# Mutating a nanobody against a Fusobacterium YopX family protein

The target was a YopX family protein from Fusobacterium: MKYRVWDKVKRRFADNIVLDKDGDLIEFYQGTSDWTYLTPGECVDRYLISMCSLCKDEREQYIYEGDLVRIDSERPLYTVTYEEGKFLLQNDENAVLHDLFEFYPFQLKKVGNIYQN

The starting nanobody, numbered sequentially along its chain: QVQLQESGGGLVQAGGSLRLSCAASERLSSITKMGWFRQAPGREREFLAQINFSKNIIYYAESVKDRTTISRDNAKNTVYLEMNNLNADDTGIYFCAAYRASSFYISDFYNYWGQGTQVTVSS

Computed backbone of the complex, before any changes:
């Protein structure tokens, strides 16, 4: 699986946090081979996991859960969500919901994400 | 998919004890880990305890570990939280949470939550 981990405290995507098969987070210490499991409190309160859809946008960039995307250069902005085994494009203002896999990469433009607003 | 029902809350005297139950709608053997959290009004949610069934490990928050016990009853699909020597700072809504691994991982650290049970500590 491909994913990103958002650090709510440092306000950036972590580069030293790995998800294990049980959904627990492992922190690697930079410049060493040392590591430790994060406590459940740290996992719940500090970090958010952003799963990759394995779809790409028009610039060949992977689209992740929480990304903000436009379709066919149209004005509406969609948030990438994951529900019931599907990646969806959701716009709450017009109540529109699309299956992300219905679109070719050339139709999609990644313009930001909900974490870095 | 997994439903969690907390019980055992209510009014407790300072210096007393609480014992909360979290009944799961599934066998505990199908669940990776379960935990307890609480939230007082105007405060952030606080982790209390977790039992990881897959790793056979128990975690406690440092602030409560000397007076808190998490345990389970597999026959009843239930996890318990016991806490002793209560004080007013222990007042809040106590939540049970669970994580079950699936074919496609969901981005939450716990993917099922109970509705919570109120605990009020009086002096």

All structures and effects on binding described here were computed, not measured.

## CDR3 and its CDR2 neighbours

The first candidate carried Y99H, A101G and Y105F. In the binder's CDR3, Tyr99 rested on target Asp22 and Gly23, Ala101 grazed Lys21, and Tyr105 lay against Met51. Owing to these mutations, the predicted complex weakened, and the starting design remained the reference. No reliable pose emerged to show which change was responsible.

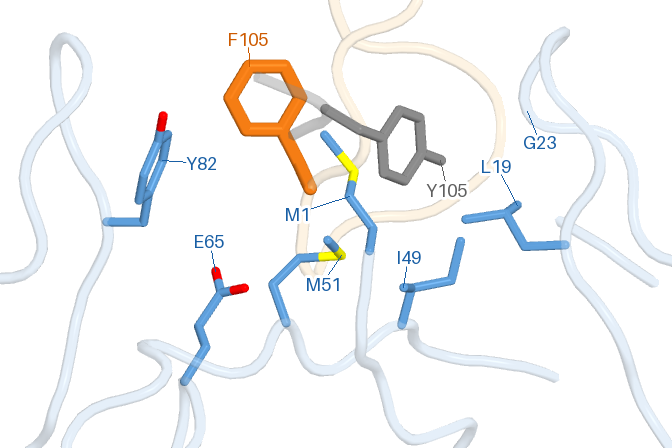
Y105F overlaid on the reference pose, with the old side chain gray, the new one orange and target residues, including Met51 and Tyr82, blue. Only one of the repeated predictions is pictured each time, with dashes for its possible hydrogen bonds; some don't hold up in repeat predictions, and the text doesn't count them.

Next came K55Y, Y99S and S107V. Binder Lys55 formed salt bridges with target Asp20, Asp22 and Asp24 and touched Tyr37, Tyr99 covered Asp22 and Gly23, and Ser107 brushed Ile49 and Glu65. Binding was expected to fall far below the reference. The pose was uncertain, but removing a positive charge from an aspartate cluster was a plausible cost.

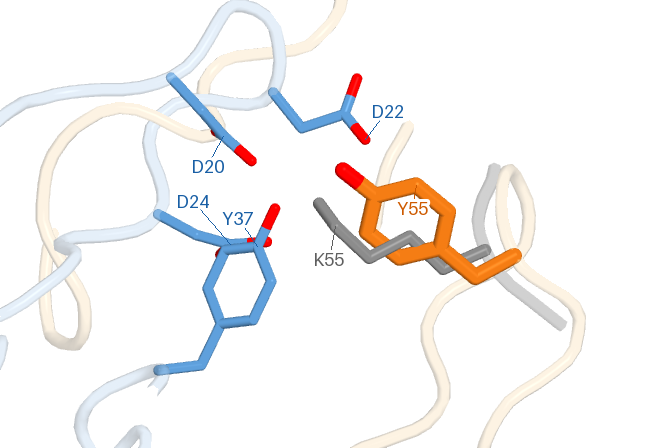
K55Y overlaid on the reference pose, beside target Asp20, Asp22, Asp24 and Tyr37.

Y59R, Y105W and Y110R replaced binder tyrosines that touched target Pro40, Met51 and Val44, respectively. Against the reference, the prediction came out worse. The binder could not be placed confidently, though charged arginines may have suited the nonpolar proline and valine poorly.

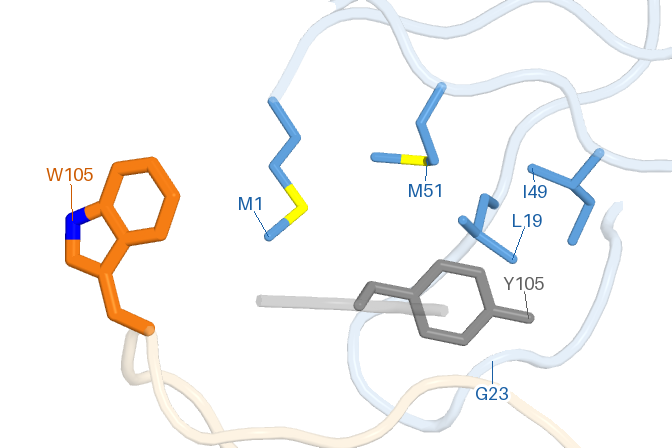
Y105W overlaid on the reference pose, near target Met1, Leu19 and Met51.

S102Y, S103P and Y105F all fell in CDR3, where Ser102 had no steady contact, Ser103 grazed target Met1, and Tyr105 met Met51. Built from the reference, this candidate was predicted to be the stronger binder, and its mutations were carried forward.

Binder Phe105 now nestled against target Met1, Leu19 and Met51, with a backbone hydrogen bond to Tyr82, while the unchanged Phe104 gained Glu84 and Gly85. Tyr102 and Pro103 made no lasting contact. Losing the hydroxyl probably suited this greasy patch, but Y105F had also appeared in the weaker first candidate, so the accompanying changes evidently mattered.

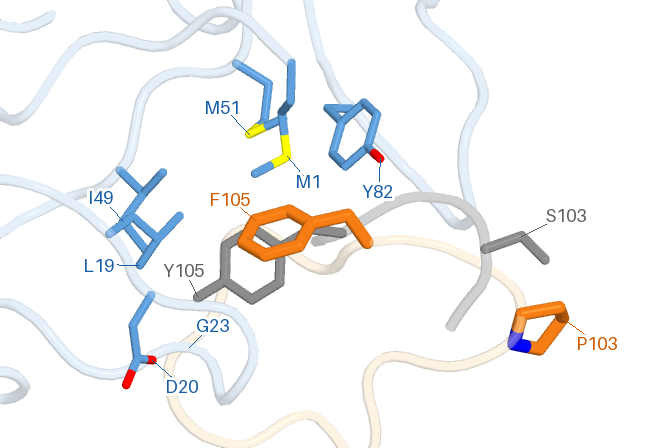
Y105F and S103P, with target Met1, Leu19, Met51 and Tyr82.

## Around target Asp22 and Tyr82

The next candidate combined T32A, A101Y and D108H. Binder Thr32, in CDR1, leaned on target Asp22, while Ala101 and Asp108 had no steady partners. The mutations made a much looser binder in the prediction.

Ala32 still touched target Asp22, and Tyr101 hydrogen-bonded to it. Binder Lys33 shifted its hydrogen bond from the backbone of Asp22 to that of Gly23, Arg45 gained a salt bridge to target Asp45, and Phe109 reached Pro40. However, binder Phe104 lost Gly85 and Phe105 lost its bond to Tyr82, suggesting that the new contacts came at the expense of how CDR3 sat.

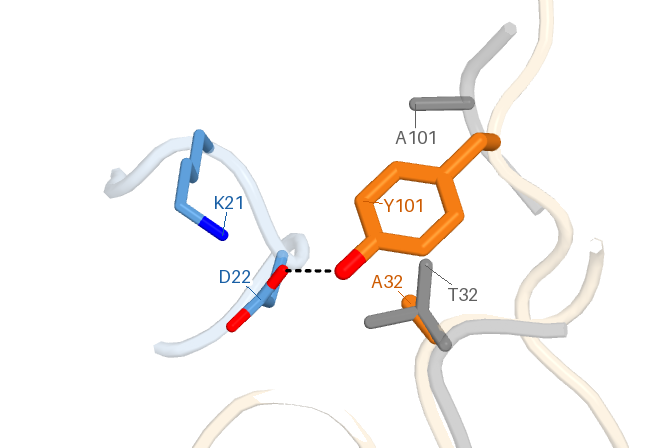
T32A and A101Y, with target Lys21 and Asp22.

A101Y and D108H were then tried alone, changing only the two binder positions without steady contacts. Binding was again expected to drop sharply, this time with no dependable pose. T32A was therefore not needed for the loss. Added bulk at 101 or lost charge at 108 may have disturbed the loop.

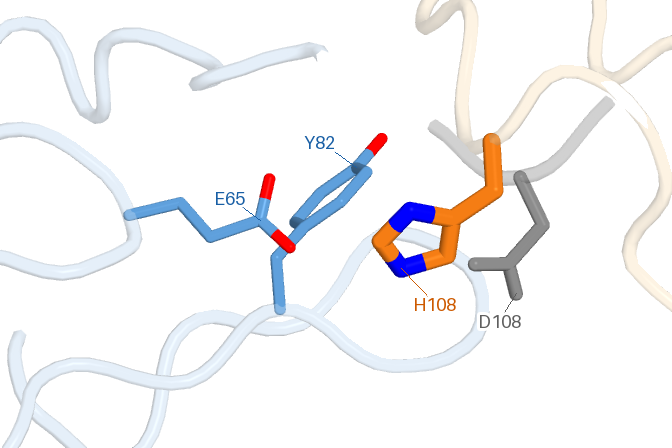
D108H, with target Glu65 and Tyr82.

S54A, F104L and Y110F followed. Binder Ser54 hydrogen-bonded to target Lys21 and Asp22, Phe104 lay over Glu84 and Gly85, and Tyr110 touched Val44. The computed result was far worse than the reference. The binding geometry was unresolved, but alanine cannot make serine's side-chain hydrogen bonds and leucine lacks a flat ring, so either could have contributed.

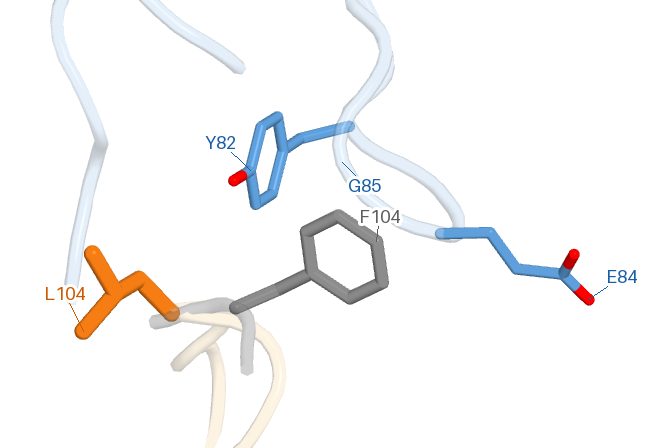
F104L, with target Tyr82, Glu84 and Gly85.

T32R, K33Y and N52H altered the binder's CDR1 and CDR2. Thr32 touched target Asp22, Lys33 bonded to the Asp22 backbone and formed a salt bridge with Asp24, and Asn52 hydrogen-bonded to Asp24. This candidate was modelled as a far weaker binder than the reference. It had no convincing pose, and the new arginine apparently could not make up for a well-placed lysine.

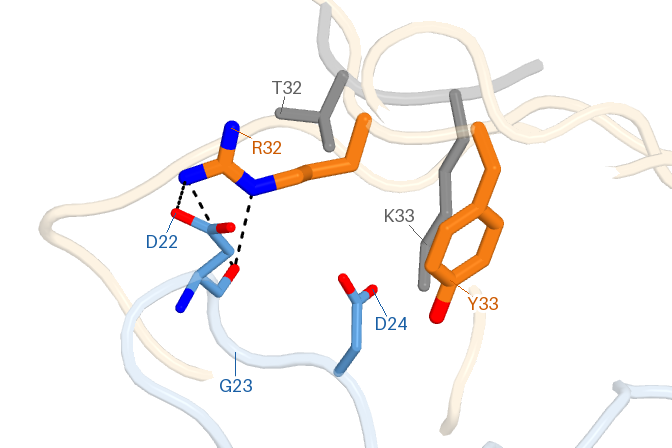
K33Y and T32R, with target Asp22, Gly23 and Asp24.

## The hydrophobic face and its edges

Another candidate joined T32H, F105L and F109L. Binder Thr32 contacted target Asp22, and Phe105 engaged Met1, Leu19, Met51 and Tyr82. Phe109 sat among target Leu25, Cys43, Val44, Tyr47 and Ile49. With these mutations, the predicted complex weakened greatly, and no trustworthy pose remained. Leucine is also hydrophobic, but it may have been too small to replace the rings.

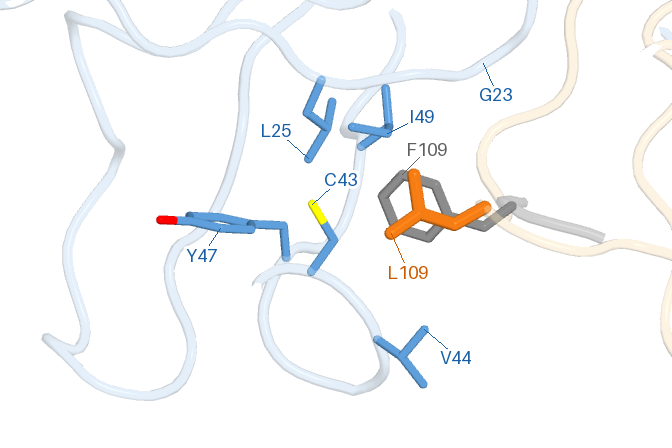
F109L, with target Leu25, Cys43, Val44, Tyr47 and Ile49.

N52S, R100A and I106P came next. Binder Asn52 hydrogen-bonded to target Asp24, Arg100 had no steady partner, and Ile106 skimmed Tyr82. Binding was expected to increase, and this candidate became the reference.

Ser52 and Ala100 held no steady contacts, and Pro106 still only skimmed Tyr82. Target Lys21 gained contact with binder Phe105 but lost its hydrogen bond to Ser54. These contacts did not explain the gain, although proline might have stiffened CDR3 in a useful shape.

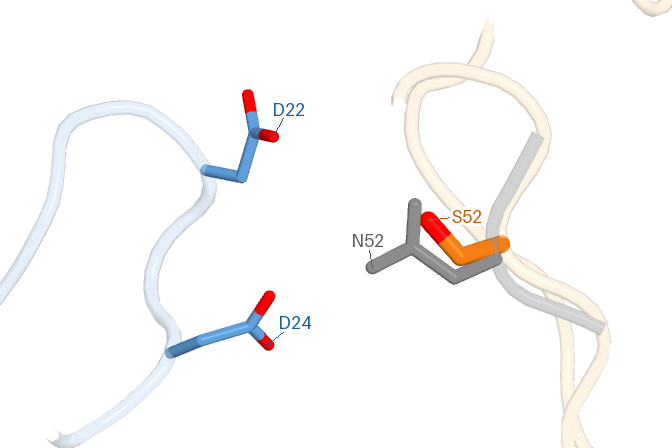
N52S, with target Asp22 and Asp24.

P103G and F105G put two glycines into CDR3. Pro103 had no regular contact, whereas Phe105 touched target Met1, Leu19 and Lys21 and made the backbone bond to Tyr82. The prediction was far worse than for the reference.

Gly103 merely grazed target Gly85, and Gly105 did the same at Tyr82. Binder Ser107 lost its packing against Ile49 and Met51, and Thr32 replaced Lys33 in bonding to the Asp22 backbone. The glycines probably both vacated the hydrophobic patch and loosened the loop.

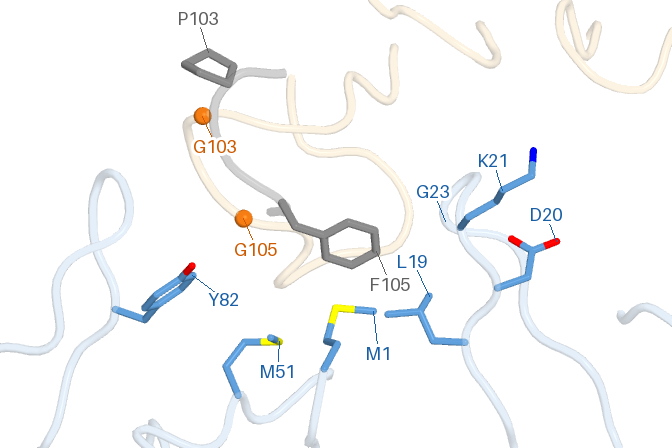
F105G and P103G, with target Met1, Leu19, Lys21 and Tyr82.

Y99R, S107N and F109L also lay in CDR3. Tyr99 covered target Asp22 and Gly23, and Phe109 occupied the site around Leu25 and Val44. Ser107 fitted against target Ile49, Met51 and Tyr82 while hydrogen-bonding to Glu65. This candidate was predicted to be much the weaker binder. Its placement was uncertain, but a second loss involving F109L hinted that the site preferred the ring.

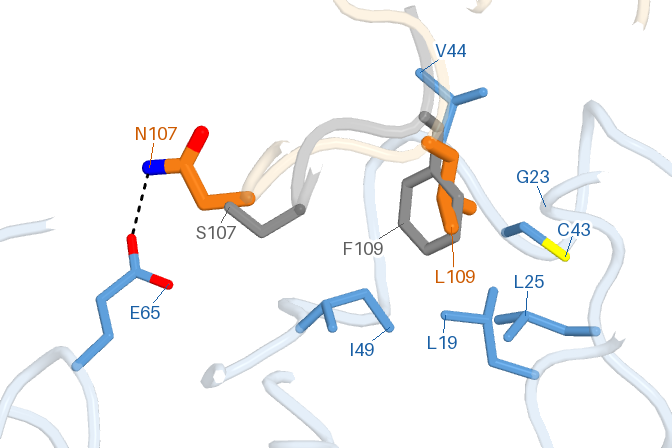
F109L and S107N, with target Leu25, Val44, Ile49 and Glu65.

S54G, S107N and Y110N were tried together. Binder Ser54 hydrogen-bonded to target Asp22, Ser107 sat among Ile49, Met51, Glu65 and Tyr82, and Tyr110 rested on Val44. The mutations were predicted to loosen binding greatly. No clear pose was found, but asparagine may have crowded position 107 and covered the valine poorly from 110.

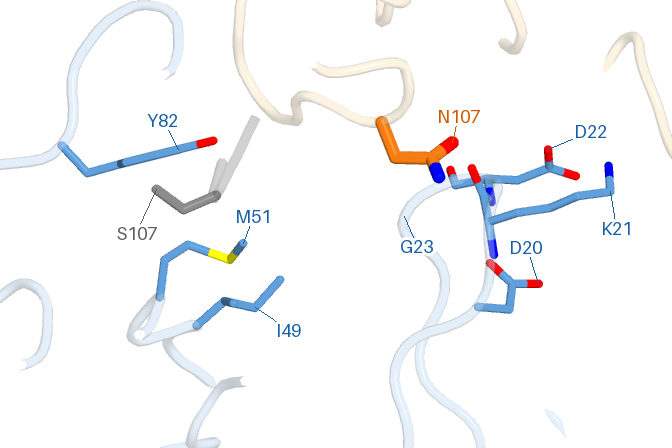
S107N overlaid on the reference pose, near target Ile49, Met51 and Tyr82.

## Around target Pro40 and Val44

Y59F and Y110L changed the binder tyrosines lying on target Pro40 and Val44, respectively. Owing to this pair, the modelled complex weakened sharply. Phe59 kept its contact with Pro40, but Leu110 hardly reached Val44. That pointed toward Y110L, although neither mutation was tested alone.

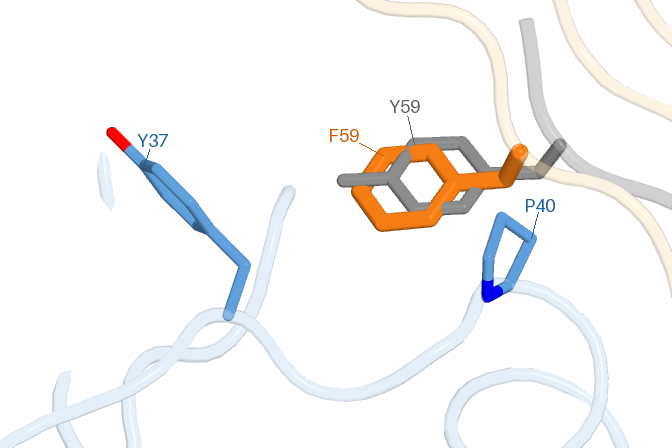
Y59F, with target Tyr37 and Pro40.

Y99D, S107E and Y110N followed. Binder Tyr99 touched target Asp22 and Gly23, Ser107 bonded to Glu65 beside Ile49, Met51 and Tyr82, and Tyr110 met Val44. Binding was expected to decrease steeply relative to the reference. The pose was unreliable, but new carboxylates near target Asp22 and Glu65 would plausibly have been repelled.

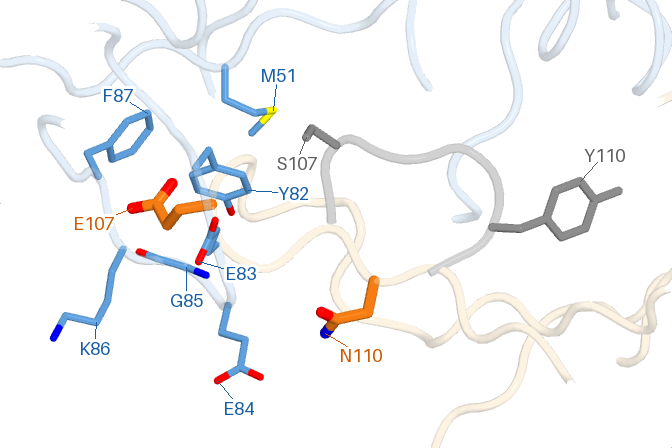
S107E and Y110N overlaid on the reference pose, with target Met51, Tyr82 and Glu84.

N56D and Y59F were paired in CDR2, where Asn56 had no steady contact and Tyr59 lay on target Pro40. The prediction came out better than for the reference, and both mutations were kept.

Phe59 touched target Tyr37 as well as Pro40, while Asp56 found no steady partner. Binder Thr32 gained a hydrogen bond to target Asp22, and Gln50 gained one to Asp24, perhaps because the loops settled more closely. Neither mutation could take sole credit, but the result strengthened the suspicion that Y110L had caused the earlier loss.

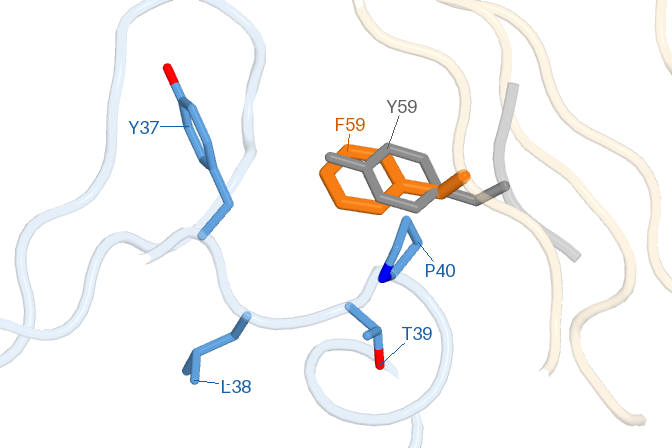
Y59F, with target Tyr37, Leu38, Thr39 and Pro40.

## The whole interface

That last candidate was the best overall, with a confidently modelled interface and far better predicted binding than the start. It carried N52S, N56D, Y59F, R100A, S102Y, S103P, Y105F and I106P.

Its sequence: QVQLQESGGGLVQAGGSLRLSCAASERLSSITKMGWFRQAPGREREFLAQISFSKDIIFYAESVKDRTTISRDNAKNTVYLEMNNLNADDTGIYFCAAYAAYPFFPSDFYNYWGQGTQVTVSS

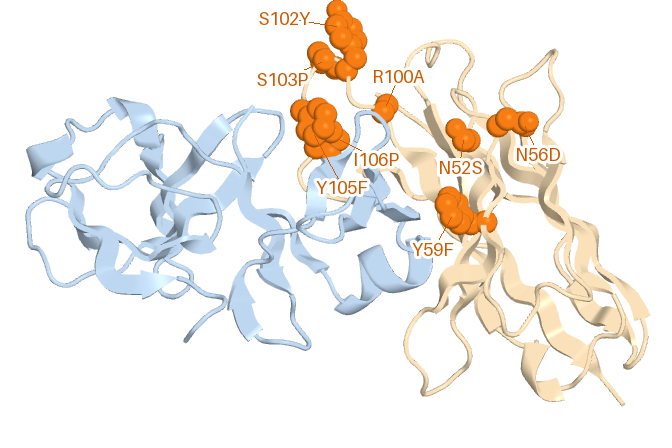
The final complex, with the target pale blue, the binder pale orange and side chains that differ from the start as orange spheres.

The predictions favored positive charge and hydrogen-bond donors facing the target's acidic Asp20, Asp22 and Asp24. Binder Lys33 and Lys55 supplied the salt bridges, supported by polar Thr32, Gln50 and Ser54.

Elsewhere they favored aromatic rings: binder Phe105 on target Met1, Leu19 and Met51, Phe109 among Leu25, Cys43, Val44, Tyr47 and Ile49, and Phe59 on Tyr37 and Pro40. Binder Tyr99, Phe104 and Tyr110 extended that cover, while small, polar Ser107 reached target Glu65. Prolines at 103 and 106 accompanied predicted gains, possibly by shaping CDR3.

Mutations always came in groups, so lessons about single positions remain inferences. With that caveat, the predictions argued against replacing the two lysines, shrinking the contacting rings, enlarging Ser107, putting acids at 99 and 107, or adding glycines to CDR3. They also disfavored A101Y with D108H, even though neither original residue steadily touched the target.